# A nanobody against a Chryseobacterium YdhG-like protein

The most distinctive residue of the site was a loop tyrosine, which the starting nanobody surrounded with all three CDRs and part of its framework. It belonged to the target, a YdhG-like domain-containing protein from Chryseobacterium. All structures and binding effects here were predicted by a model, and experiments might show otherwise.

Target sequence: MENTFKNIDDYILLFPINVQKRFIGLRKAIHSQVPNLEEYISYQMPAFKYKGKPLVYFAGYKKHIGFYPGAEGIKNFEKDFEERNYKFSKGAVQFPIDEDIPLDLVNKIVAFRITEIEQKKS

Starting nanobody: QLQLVESGGGLVQAGGSMRLSCAASRNIDDMLVGWHRQAPGKQRELVAKIGDGITSYADSVKGRFTISRDNTKNTVYLQMNSLKVEDTAVYYCAALDFYLLRDYWGQGTQVTVSS

Predicted starting complex, target first:
Amino acid sequence: MENTFKNIDDYILLFPINVQKRFIGLRKAIHSQVPNLEEYISYQMPAFKYKGKPLVYFAGYKKHIGFYPGAEGIKNFEKDFEERNYKFSKGAVQFPIDEDIPLDLVNKIVAFRITEIEQKKS
Amino acid sequence: QLQLVESGGGLVQAGGSMRLSCAASRNIDDMLVGWHRQAPGKQRELVAKIGDGITSYADSVKGRFTISRDNTKNTVYLQMNSLKVEDTAVYYCAALDFYLLRDYWGQGTQVTVSS
């Protein structure tokens, strides 16, 4: 009756092949920052935990891929987003669906978020 | 802190309509808000979501349910038309705050559709 994604693999398979390749690259970039990230699905979106705390989400939409690294993950990279003409808000940045994902930038954002979680008090 | 309070549930005959409201204690413009439901003996499922410029619906309610938001009232609505007995469930409002990466849930409101 209801299409419910069990895992990120199932989620990715619902998209066209060129978009699947972008999600695979994004997922790999996220995992490259630390071992043993926990994957899950929340609100029908791929999500990742580091040390039990939410790290990042991503999702595919009609014209963009949403990347959700938390407030500081957006704030500290606003100039990078502006230089690339990405749309962004306090908690989200949009990567155009028909363009390559900025994997080096994703690496930097995820590394920043890992450091934030390690140093934090919530 | 964020509090979510659902209202509008109750008893309705099959084929009827009902509107649920989810009132938030503060601004939720930057959040992904979803309506979830849990029927007796079933797992909780997302039926509709709104946020980040999109709306989406579970296949089982598409065309019958409409999610909307009134940012001036910090309220999200679920309009439910052409109700079926299988829509009977406790309906929960939930918000995912992408700013803090936190989840918030309401207490739920019962919807009962009688034949």

Numbering is sequential along each chain and follows no antibody scheme. The tyrosine was target Tyr43, and the binder's CDR3 reached from it across target Tyr57 and Tyr68 to Ala71 and Lys90. Each mutant was made from the working design, the best so far, and compared with it.

## CDR3 at target Tyr43 and Tyr57

Leu96→Thr, in the binder's CDR3, ranked worse. The leucine had rested against both target Tyr43 and Tyr57, whereas threonine only grazed Tyr43, and binder Lys49 lost its hydrogen bond to the Tyr43 backbone. A short, polar side chain probably could not bridge the rings.

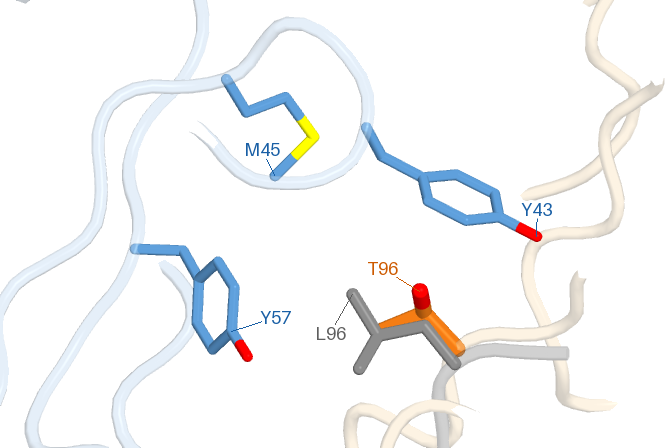
Binder Leu96→Thr beside target Tyr43, Met45 and Tyr57, with the old side chain gray, the new one orange and target residues blue. Each close-up shows one of several predicted models, with close polar atoms joined by dashes; the text follows the consensus of the predictions, so the two can differ.

Pairing Ala94→Leu with Leu96→Val in CDR3 gave a large predicted loss. Binder Ala94 had just brushed target Tyr43, but the mutant could not be placed reliably, so its contacts were unknown. Added bulk at 94 and reduced reach at 96 were both plausible causes.

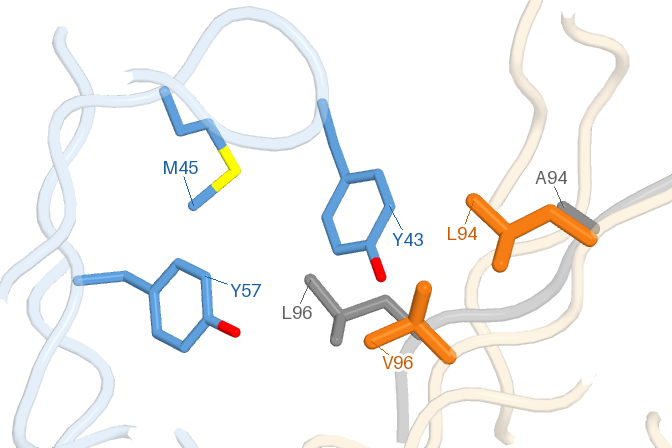
Binder Ala94→Leu and Leu96→Val with target Tyr43, Met45 and Tyr57.

Ala58→His in CDR2 with Leu101→Ser in CDR3 was predicted to impair binding. Binder Ala58 had hardly reached target Glu2, but Leu101 had nestled against target Pro54, Tyr57 and Gly70. Neither new residue held a contact, and the nanobody shifted. Losing the leucine seemed the likelier cause, though the pair did not isolate it.

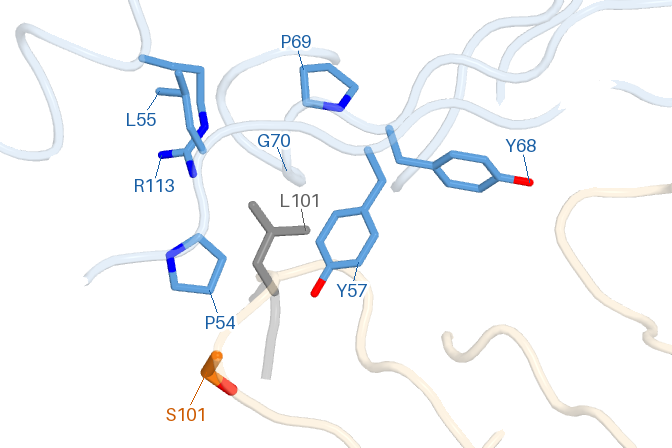
Binder Leu101→Ser with target residues including Pro54, Tyr57 and Gly70.

## The Ala71 edge and the binder's periphery

Tyr99→Ala in CDR3 ranked better and became the working design. The backbone hydrogen bond to target Ala71, a helix residue, survived, while the tyrosine's packing against target Ala71 and Lys90 disappeared. The backbone was apparently the useful part here, and the ring may have cost more to accommodate than it returned.

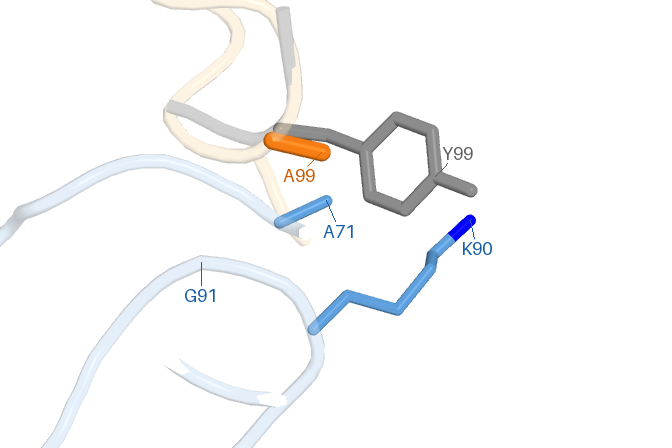
Binder Tyr99→Ala beside target Ala71, Lys90 and Gly91.

Asp29→Ala in CDR1 with Tyr104→Lys in CDR3 was predicted to be helpful, and both were carried forward. Neither position touched the target consistently, before or after. Binder Asp103 gained a hydrogen bond to target Tyr43, suggesting an indirect effect, but the contacts did not reveal which replacement mattered.

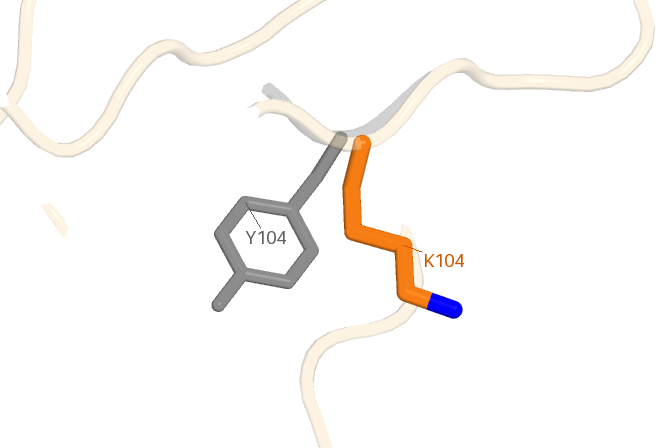
Binder Tyr104→Lys, with no target residue near enough to be drawn.

Ala99→Tyr, which put the CDR3 tyrosine back in this new background, ranked far worse. Alanine by now touched target Lys90 as well as bonding to the Ala71 backbone. Tyrosine kept both interactions and added packing against Ala71, so the comparison again favored the small residue despite its smaller contact surface.

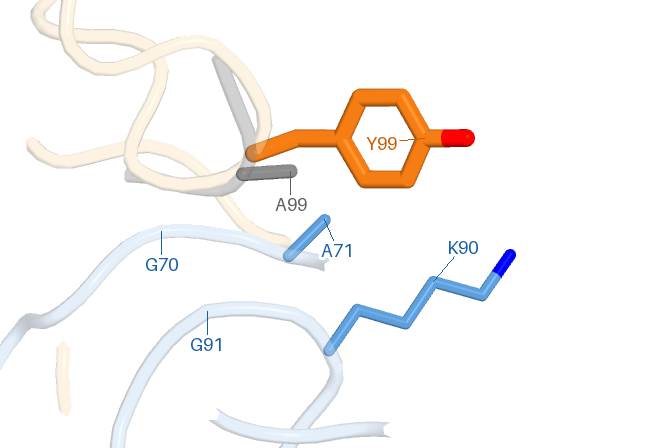
Binder Ala99→Tyr with target Gly70, Ala71, Lys90 and Gly91.

## The strand surface at Pro54, Tyr57 and Tyr68

Leu101→Asp in CDR3 was predicted to be very harmful. Aspartate kept the contact with target Pro54 but gave up Tyr57 and Gly70. The nanobody moved, separating binder Asp52 from target Tyr68 and bringing binder Glu45 near the similarly charged target Glu2. A carboxylate, costly to strip of water, probably suited this largely nonpolar patch poorly.

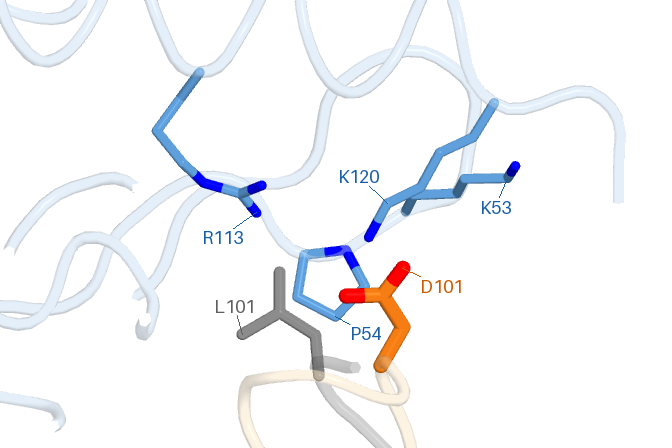
Binder Leu101→Asp, with the old binder laid onto the new pose, near target Lys53, Pro54, Arg113 and Lys120.

Leu101→Tyr at the same position ranked far worse. Tyrosine retained the leucine's partners and hydrogen-bonded to the backbone of target Leu55, Tyr68 and Gly70, while binder Asp30 gained a salt bridge to target Lys90. However, binder Leu32, Ala94 and Leu96 lost contact with target Met45, Tyr43 and Tyr57, respectively. Fitting the larger ring may have loosened more valuable packing elsewhere.

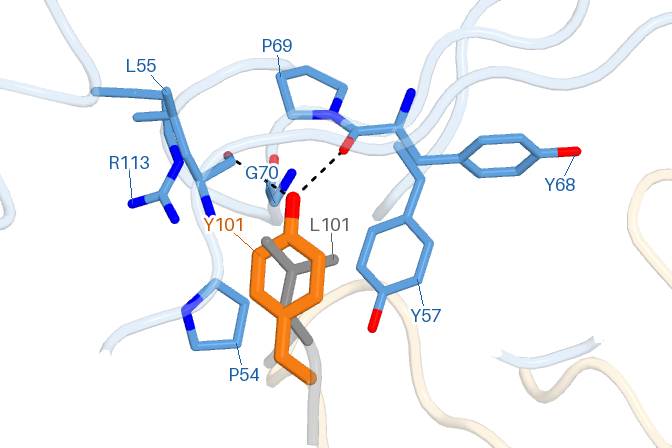
Binder Leu101→Tyr among target residues including Pro54, Leu55, Tyr57, Tyr68 and Gly70.

Phe98→His in CDR3 was predicted to be harmless, but brought no gain and was not kept. Histidine still lay against target Tyr68 and Gly91, though no longer Met45, and binder Asp52 traded target Tyr68 for Tyr61. A smaller, more polar ring could apparently do much the same job.

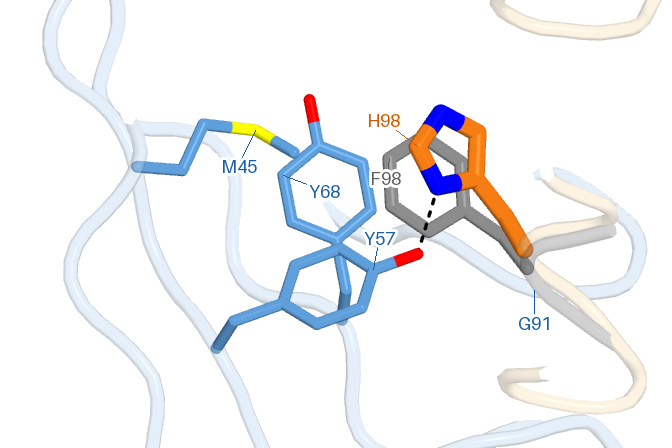
Binder Phe98→His with target Met45, Tyr57, Tyr68 and Gly91.

## Around the Tyr43, Tyr61 and Lys90 loops

Combining Ile54→Met in CDR2 with Leu96→Ile in CDR3 produced a large predicted loss. Each kept its target partners, Tyr61 for position 54 and Tyr43 and Tyr57 for 96. Yet binder Leu32 left target Met45, and Tyr43 lost its packing with binder His36 and its hydrogen bond to Asp103. Isoleucine's branching near the backbone may have disturbed this cluster, although methionine could have contributed.

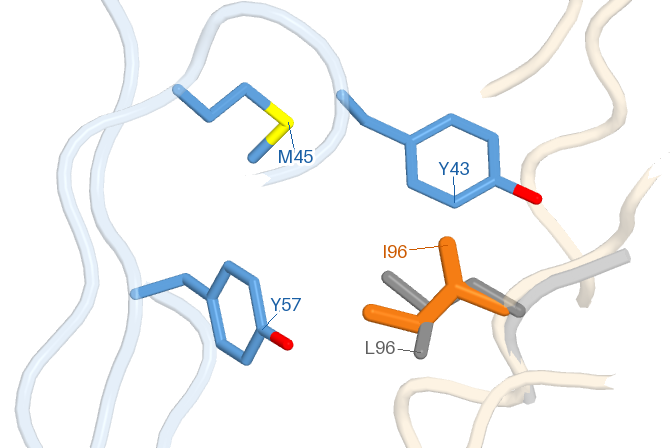
Binder Leu96→Ile beside target Tyr43, Met45 and Tyr57.

Lys49→Thr in CDR2 with Leu96→Thr in CDR3 ranked far worse. No trustworthy arrangement of the complex emerged. The lysine had bonded to the backbone of target Tyr43 and the leucine had leaned on that same residue, so shortening both plausibly weakened the hold on that loop.

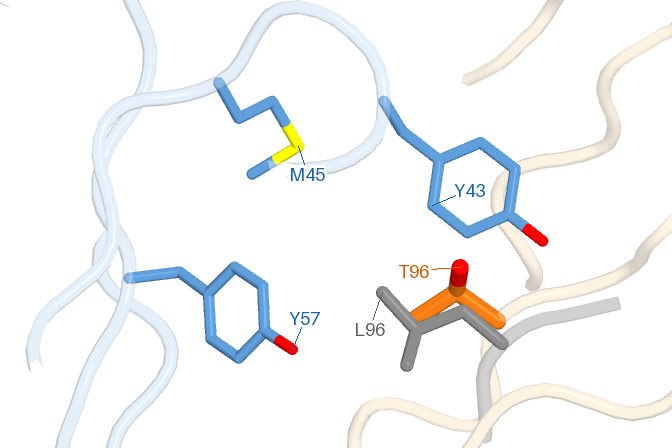
Binder Leu96→Thr with target Tyr43, Met45 and Tyr57.

The mutant carrying Ile54→Tyr in CDR2 and Ala99→Trp in CDR3 was predicted to impair binding severely. Tyrosine only skimmed target Tyr61, where isoleucine had made steady contact, and binder Asp52 parted from target Tyr68. Tryptophan kept the backbone bond to target Ala71 and added packing there. The result fitted a penalty for bulk at 99, but either replacement could have been responsible.

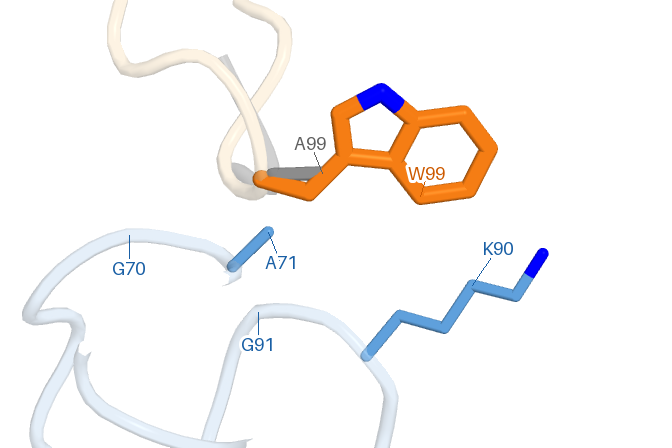
Binder Ala99→Trp near target Gly70, Ala71, Lys90 and Gly91.

Ala99→Ile, alone in CDR3, gave a large predicted loss. Like the aromatic residues, isoleucine preserved alanine's interactions and also pressed against target Ala71, while binder Glu45 drew near target Glu2, a possible repulsion. The local contacts did not explain the loss, but every larger residue tried at 99 had fared worse than alanine.

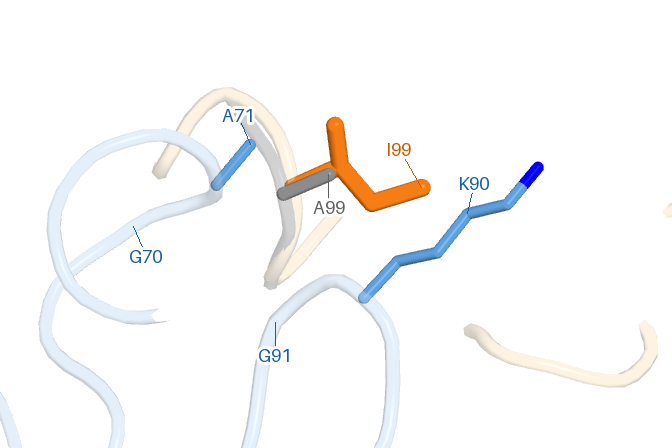
Binder Ala99→Ile with target Gly70, Ala71, Lys90 and Gly91.

Leu32→Val in CDR1 with Leu96→Tyr in CDR3 was predicted to be strongly harmful. Valine still reached target Tyr43 but not Met45. The new tyrosine kept the leucine's contacts and hydrogen-bonded to target Tyr57, yet binder Leu46, Lys49 and Ala94 lost their interactions with Tyr43. A new backbone bond from binder Gly34 to Tyr43 apparently did not compensate, and neither replacement could be blamed alone.

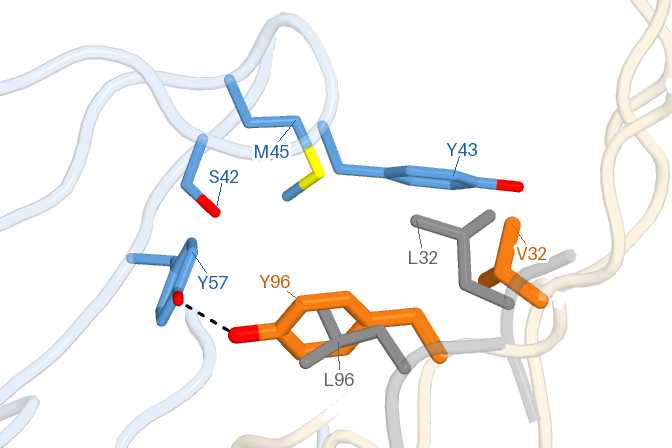
Binder Leu32→Val and Leu96→Tyr with target Ser42, Tyr43, Met45 and Tyr57.

## CDR2 at target Tyr68 and Gln44

Gly51→His in CDR2 was predicted to improve binding and joined the working design. Glycine had made no lasting contact, whereas histidine lay against target Tyr68. Neighboring binder Asp52 gave up its hydrogen bond and packing there, and binder Phe98 regained target Tyr57. A ring probably complemented Tyr68 better than the aspartate had.

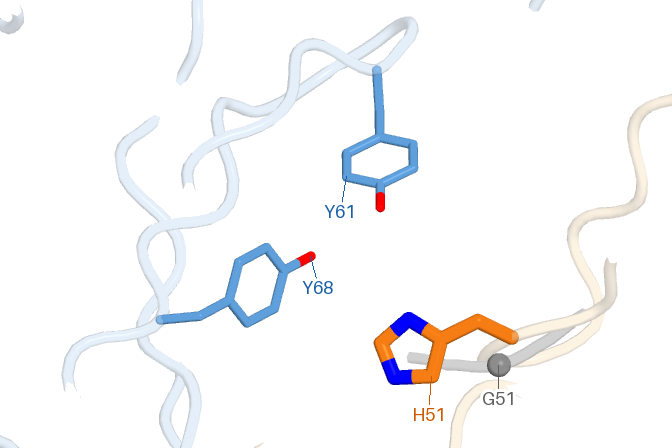
Binder Gly51→His beside target Tyr61 and Tyr68.

Lys49→Phe, also in CDR2, ranked worse. Phenylalanine settled against target Tyr43 and Gln44, and new hydrogen bonds appeared elsewhere, but the lysine's bond to the Tyr43 backbone was gone and binder Leu46 left Gln44. A donor able to reach that backbone seemed more useful here than extra nonpolar surface.

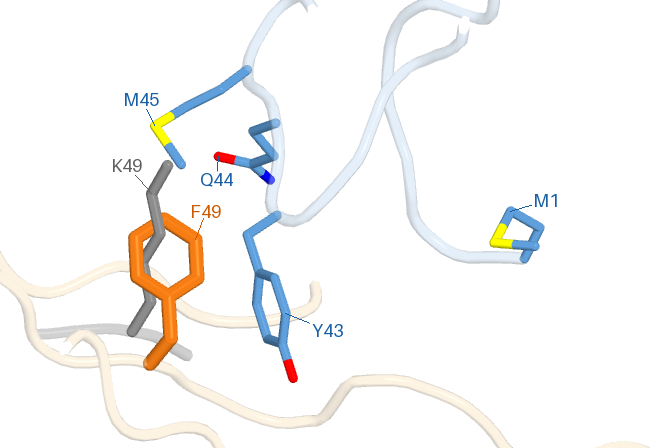
Binder Lys49→Phe with target Met1, Tyr43, Gln44 and Met45.

Ser56→Gly in CDR2 with Arg102→Glu in CDR3 left the ranking about the same, and neither was kept. Serine had made only glancing contact with target Met1 and Gln44, which glycine lost, and position 102 had no regular partner in either form. Their peripheral placement probably explained why even a charge reversal was tolerated.

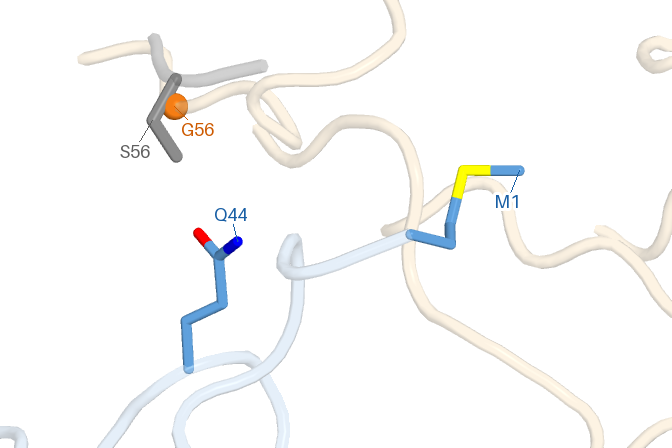
Binder Ser56→Gly near target Met1 and Gln44.

## CDR3 between Tyr57 and Gly91

Phe98→Thr with Leu101→Tyr, both in CDR3, ranked far worse. Threonine held target Tyr68 and Gly91 but not Met45 or Tyr57. The tyrosine again bonded to the target backbone, and binder Leu96 again lost target Tyr57. Because Leu101→Tyr alone had been a large predicted loss earlier, threonine's share remained uncertain.

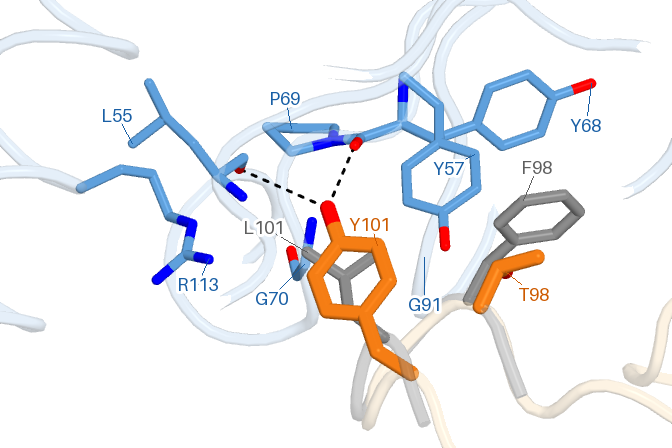
Binder Phe98→Thr and Leu101→Tyr with target residues including Leu55, Tyr57, Tyr68, Gly70 and Gly91.

Phe98→Ala by itself was predicted to be very harmful. The CDR3 ring had spanned target Met45, Tyr57, Tyr68 and Gly91, of which alanine reached only Gly91. Binder Asp103 also lost its hydrogen bond to target Tyr43. Together with the tolerated histidine, this suggested that the position needed a ring's breadth.

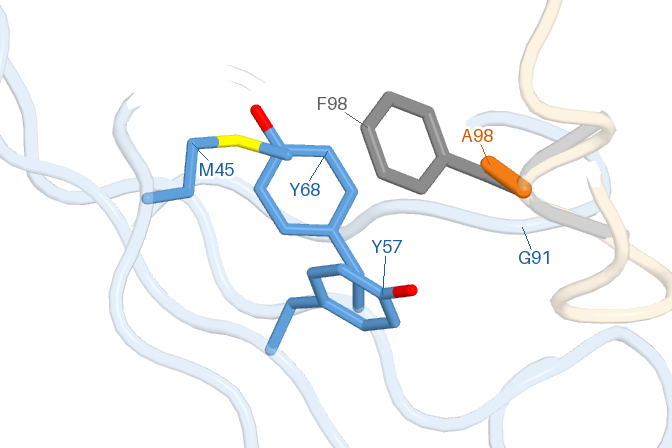
Binder Phe98→Ala with target Met45, Tyr57, Tyr68 and Gly91.

## The interface as a whole

The best design carried Asp29→Ala, Gly51→His, Tyr99→Ala and Tyr104→Lys. It ranked far better than the start, and its interface was predicted with confidence.

Final nanobody: QLQLVESGGGLVQAGGSMRLSCAASRNIADMLVGWHRQAPGKQRELVAKIHDGITSYADSVKGRFTISRDNTKNTVYLQMNSLKVEDTAVYYCAALDFALLRDKWGQGTQVTVSS

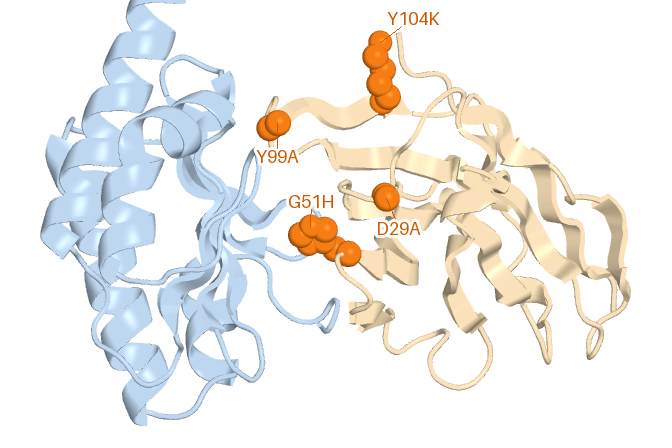
The whole final complex, with the target pale blue, the binder pale orange and side chains that differ from the start as orange spheres.

The predictions favored a binder that enclosed target Tyr43 while covering Tyr57 and Tyr68. Binder Leu32, His36, Leu46, Ala94 and Asp103 lined the Tyr43 site, though none was tested alone. On the binder, the preferred side chains were leucine at 96 to bridge target Tyr43 and Tyr57, lysine at 49 to reach the Tyr43 backbone, and leucine at 101 against target Pro54, Tyr57 and Gly70. Target Tyr68 was best met by rings, with histidine at binder position 51 and phenylalanine or histidine at 98. At binder position 99, alanine was favored, leaving the backbone to bond with target Ala71.

The predictions argued against bulk at binder position 99, loss of the ring at 98, a polar, charged or larger residue at 101, and a change of shape at 96. They also disfavored mutants that gained hydrogen bonds while giving up the close fit around the target's tyrosines.